The target is an arsenate reductase family protein from an unclassified Helicobacter.

Target sequence: MQETLSIYGIKNCNTMKKAFDFLESKGVPFVFIDYKKIPPSKEFLKEVLKDVSIDILLNKKGTTYKTLDSKPSTQEEILEFLCQKPSAIKRPLVKYQGRFYIESLENILQGP

Starting nanobody, numbered sequentially along the chain: QVQLVESGGGLVRPGGSLRLSCAASGSVFDIYGMGWYRQAPGKQRELVARIYDDGSTLYADSVKGRFTISRDNAKNAVYLQMNSLKPEDTAVYYCNAGSWENLGVPYWGQGTQVTVSS

Nothing here was measured: every structure and outcome comes from a structure prediction model.

## Trial 1: Two tyrosines

What does Trp100→Tyr/Pro106→Tyr do to the nanobody's CDR3 loop? Trp100 rests against the target's Lys11, Lys17 and Phe20, and Pro106 against its Glu24.

Result: The variant is a poorer predicted binder than the start, with no reliable placement on the target. Either mutation could be responsible.

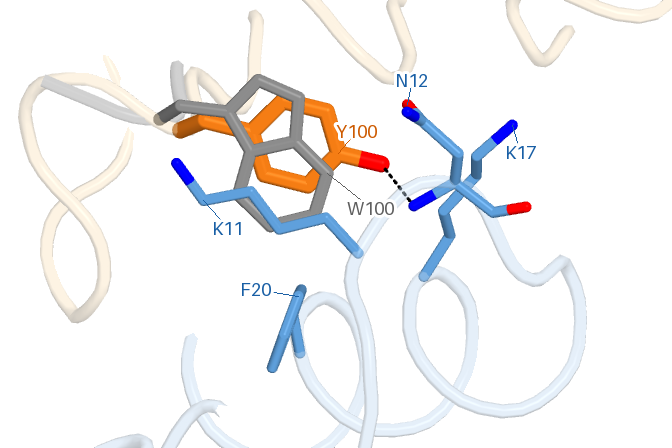
Trp100→Tyr near target Lys11, Lys17 and Phe20, with the old side chain gray, the new one orange and target residues blue. Each close-up shows one of several predicted models, with close polar atoms joined by dashes; some don't hold up in repeat predictions, and the text doesn't count them.

## Trial 2: Positions 58 and 99

How does Leu58→Tyr/Ser99→Pro fare? Neither Leu58 in CDR2 nor Ser99 in CDR3 consistently touches the target.

Result: Binding is less likely, by the model, and the pose is uncertain. The contacts don't explain this, though proline might distort CDR3.

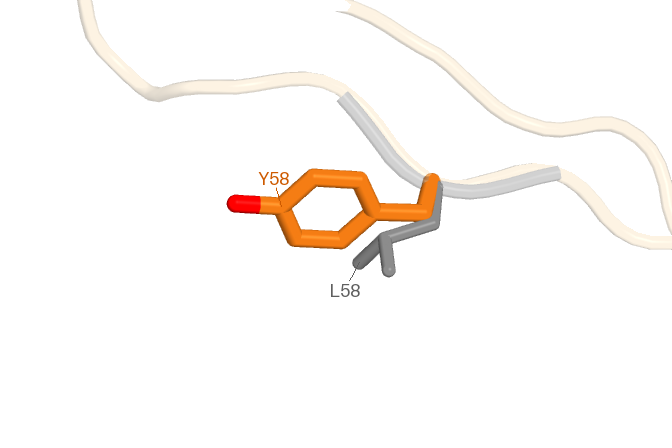
Leu58→Tyr, overlaid on the earlier pose, with no target residue close enough to draw.

## Trial 3: Positions 52 and 104

What about Tyr52→His/Gly104→Leu? Tyr52 in CDR2 lies against the target's Lys17, Lys18 and Asp21, hydrogen bonding to the last. In CDR3, Gly104's backbone hydrogen bonds to target Glu24.

Result: This is a much poorer predicted binder, without a dependable pose. Histidine's shorter reach or leucine's bulk could be the cause.

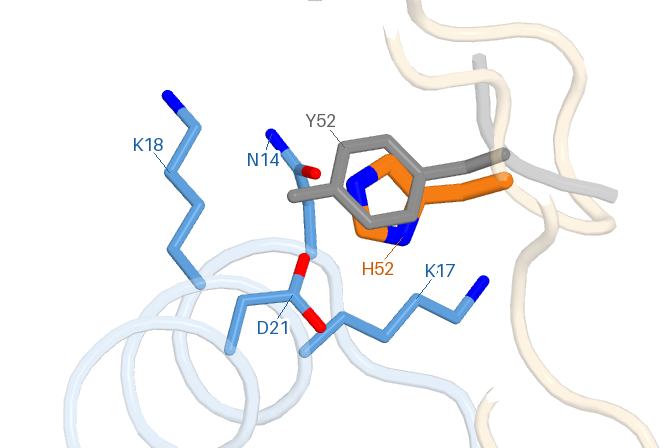
Tyr52→His near target Lys17, Lys18 and Asp21.

## Trial 4: Arginine in CDR1

What happens with Tyr32→Arg? This CDR1 tyrosine leans on the target's Lys17 and Phe20.

Result: The design is more likely to bind, by the model, and becomes the running best. Arg32 keeps both contacts and adds salt bridges to target Asp21 and Glu24. Its long stem probably takes over the ring's packing while its positive tip reaches two acids on the same helix face.

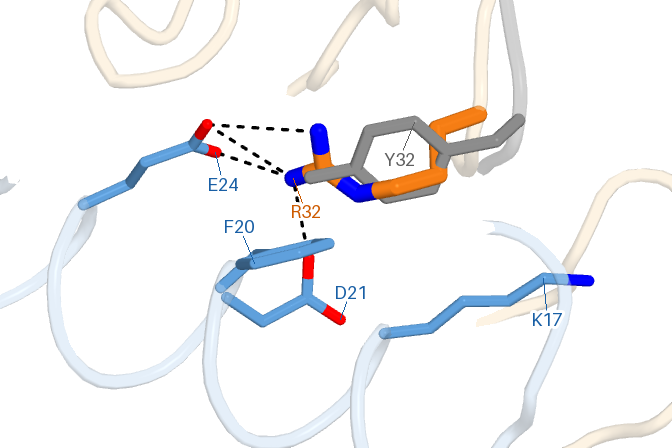
Tyr32→Arg with target Lys17, Phe20, Asp21 and Glu24.

## Trial 5: Glutamate at 104

What does Gly104→Glu do where the nanobody's backbone bonds to target Glu24?

Result: Predicted binding is far poorer than for the running best, and no clear pose emerges. With the backbone so close, there may be little room for a side chain, and like charges could add repulsion.

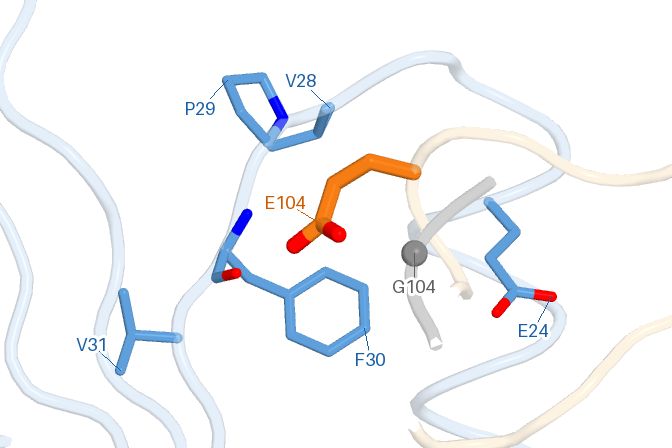
Gly104→Glu, overlaid on the earlier pose, near target Glu24 and Phe30.

## Trial 6: Tyrosine at 103

How does Leu103→Tyr play out? This CDR3 leucine nestles against the target's Phe20, Phe30 and Phe32.

Result: The model finds binding much less likely and cannot place the nanobody with confidence. The greasy patch may suit a compact hydrocarbon better than a longer, hydroxyl-tipped ring.

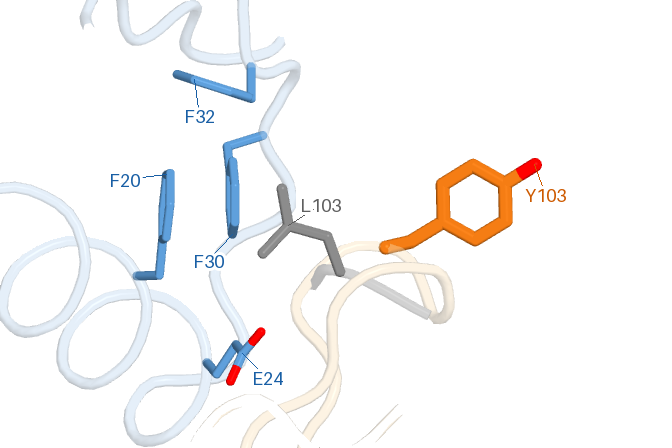
Leu103→Tyr, overlaid on the earlier pose, with target Phe20, Phe30 and Phe32.

## Trial 7: Lysine at 52

What follows from Tyr52→Lys? In the running best, Tyr52 touches the target's Lys17 and Asp21, hydrogen bonding to the aspartate.

Result: The mutant is a far poorer predicted binder with no settled pose. Lysine could pair with Asp21, but it lacks tyrosine's broad ring and brings positive charge near target Lys17.

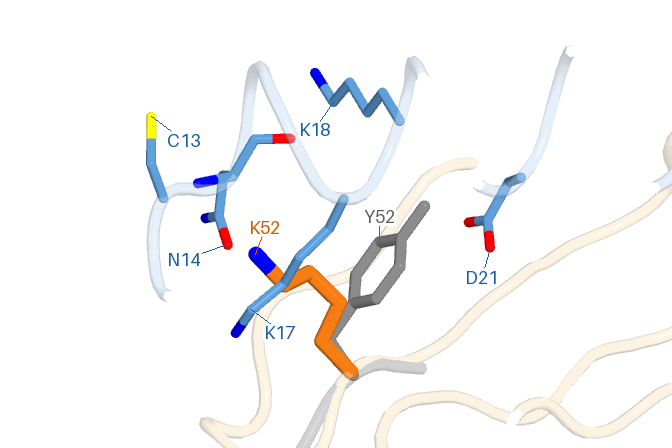
Tyr52→Lys, overlaid on the earlier pose, near target Lys17, Lys18 and Asp21.

## Trial 8: Positions 32 and 50

What is the effect of Arg32→Phe/Arg50→His? Both Arg32 and CDR2's Arg50 form salt bridges with target Asp21, and Arg32 also engages target Lys17, Phe20 and Glu24.

Result: Binding becomes far less likely, by the model, and the pose is unresolved. Losing both positive charges is a plausible cause, though their shares can't be separated.

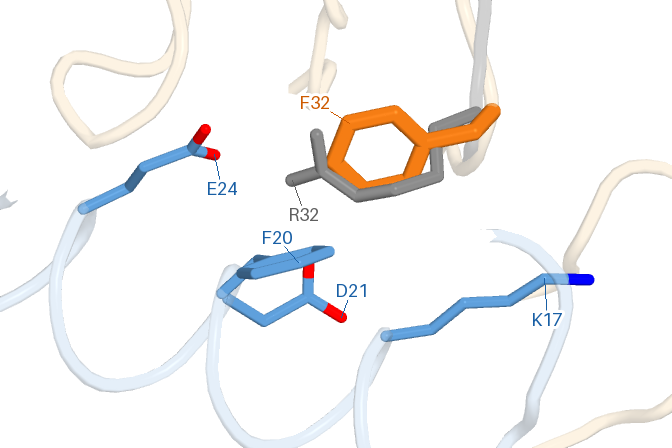
Arg32→Phe, overlaid on the earlier pose, with target Lys17, Phe20, Asp21 and Glu24.

## Trial 9: Tyrosine at 50

And Arg50→Tyr alone? Arg50 both presses against target Asp21 and pairs with its charge.

Result: It yields a much poorer predicted binder, with no trustworthy pose. Arg32 is still present, so Asp21 seems to need its charged partner at position 50 too.

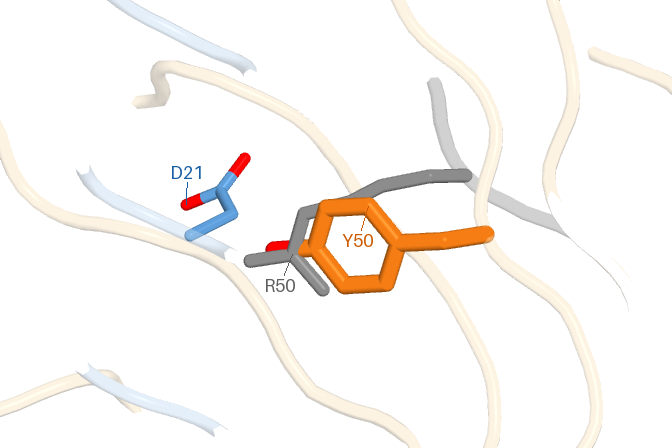
Arg50→Tyr beside target Asp21.

## Trial 10: Glycine at 32

What comes of Arg32→Gly? The arginine contacts the target's Lys17 and Phe20 and bridges its Asp21 and Glu24.

Result: By the model, this variant is much less likely to bind, and its placement is uncertain. Glycine offers neither arginine's charge nor the packing that arginine and tyrosine both supply, which probably explains the drop.

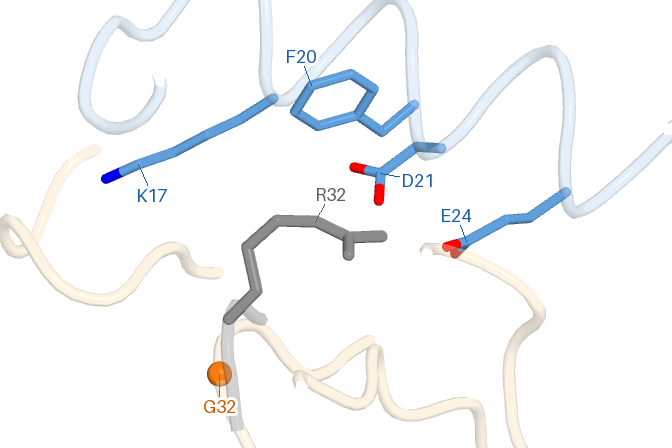
Arg32→Gly, overlaid on the earlier pose, with target Lys17, Phe20, Asp21 and Glu24.

## Trial 11: Charges in CDR2

How does Arg50→Asp/Asp53→Tyr turn out? Arg50 forms a salt bridge with target Asp21, and Asp53 another with target Lys17.

Result: The pair makes a far poorer predicted binder, lacking a clear pose. Both charge pairs are removed, and an acid may now face Asp21. Since replacing Arg50 alone was already costly, this says little about Asp53.

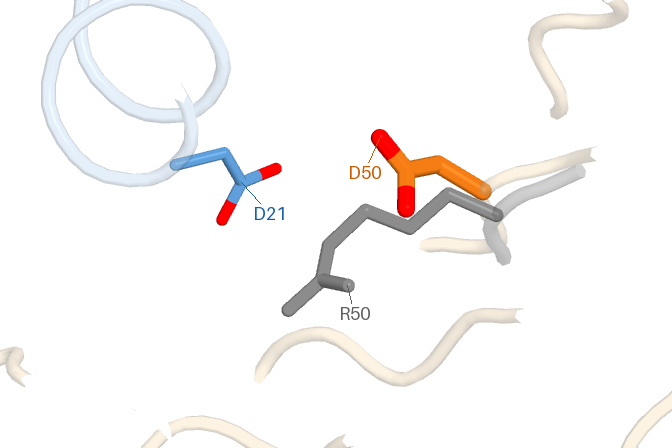
Arg50→Asp, overlaid on the earlier pose, beside target Asp21.

## Trial 12: Glutamine at 103

What does Leu103→Gln do at the contact with target Phe20, Phe30 and Phe32?

Result: Binding is much less likely, by the model, with no convincing pose. Glutamine is close to leucine in size but polar. Together with the tyrosine variant, this suggests the patch prefers a fully nonpolar side chain.

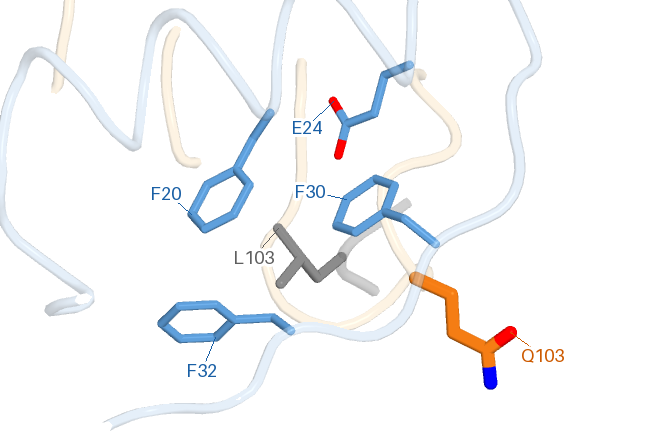
Leu103→Gln, overlaid on the earlier pose, with target Phe20, Phe30 and Phe32.

## Trial 13: Arginine at 100

What about Trp100→Arg? The tryptophan's rings lie against the target's Lys11, Lys17 and Phe20.

Result: The design is a much poorer predicted binder, and the model settles on no pose. Arginine gives up a broad packing surface and puts positive charge near two lysines. The earlier tyrosine variant, though a double mutant, also fits a preference for the larger ring system.

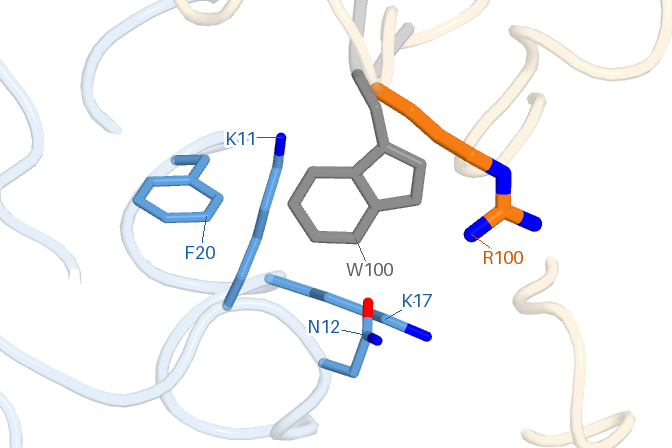
Trp100→Arg near target Lys11, Lys17 and Phe20.

## Trial 14: The end of CDR3

How does Val105→Thr/Pro106→Ala fare? Val105 only grazes target Glu24, while Pro106 sits against it.

Result: The variant is a better predicted binder and takes over as the running best, which already carries Arg32. Thr105 still grazes Glu24 and Ala106 still sits against it, so the contacts don't explain the gain. The loop may settle more comfortably, but neither mutation can be credited alone.

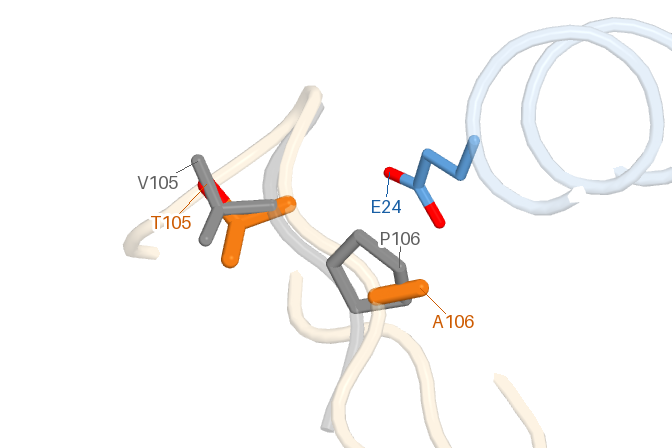
Val105→Thr/Pro106→Ala beside target Glu24.

## Trial 15: Isoleucine at 104

What happens with Gly104→Ile, at the nanobody's backbone hydrogen bond to target Glu24?

Result: The model rates binding far less likely and finds no firm pose. Leucine (in a pair), glutamate and isoleucine have all fared badly here, suggesting a need for glycine's small size or backbone freedom.

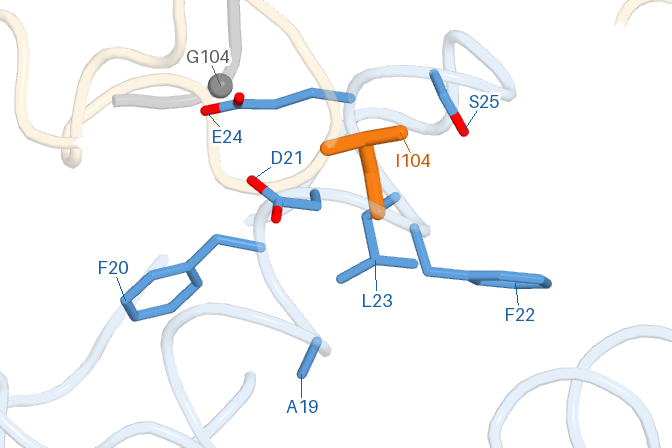
Gly104→Ile, overlaid on the earlier pose, near target Phe20, Leu23 and Glu24.

## Trial 16: Isoleucine at 56

What does Ser56→Ile do in CDR2? The serine hydrogen bonds to target Asn14.

Result: This design is more likely to bind, by the model, and becomes the running best. Ile56 loses the hydrogen bond and only brushes Asn14. The bond appears dispensable, but the contacts don't account for the improvement.

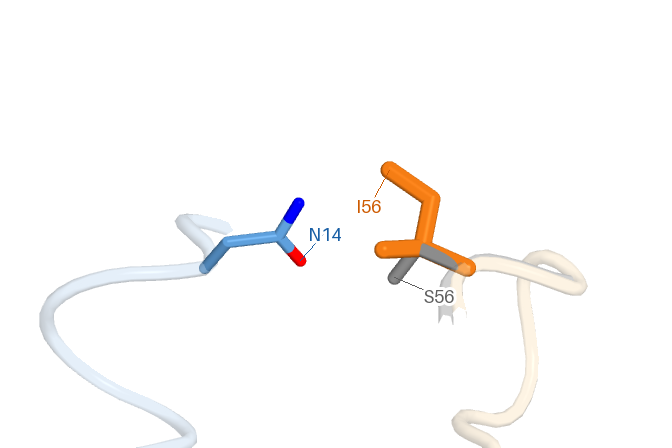
Ser56→Ile beside target Asn14.

## What the target wants

The best design overall carries Tyr32→Arg/Ser56→Ile/Val105→Thr/Pro106→Ala. It is a far better predicted binder than the start, although its modelled interface is only moderately confident.

Final sequence: QVQLVESGGGLVRPGGSLRLSCAASGSVFDIRGMGWYRQAPGKQRELVARIYDDGITLYADSVKGRFTISRDNAKNAVYLQMNSLKPEDTAVYYCNAGSWENLGTAYWGQGTQVTVSS

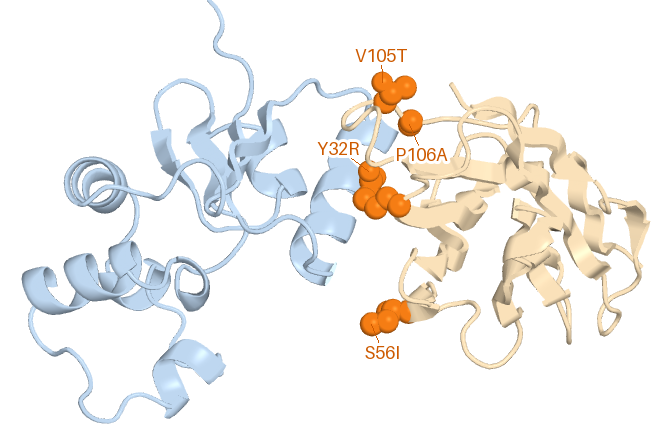
The final complex, with the target pale blue, the nanobody pale orange and the side chains that differ from the start as orange spheres.

The predictions favor a binder that matches the charges along the target's helix from Lys17 to Glu24. The nanobody's Arg32 and Arg50 meet the acids, while its Asp53 and Asp54 pair with Lys17 in the final model, though neither aspartate was tested alone.

For packing, they favor large aromatics at the nanobody's Tyr52 and Trp100, the nonpolar Leu103 against the target's three phenylalanines, and Gly104 where the backbone meets Glu24. Nanobody positions 56, 105 and 106 have more latitude.

The changes to avoid, by the model, are removing either arginine, putting positive charge at 52 or 100 near the target's lysines, adding polar groups at 103, and placing a bulky side chain at 104.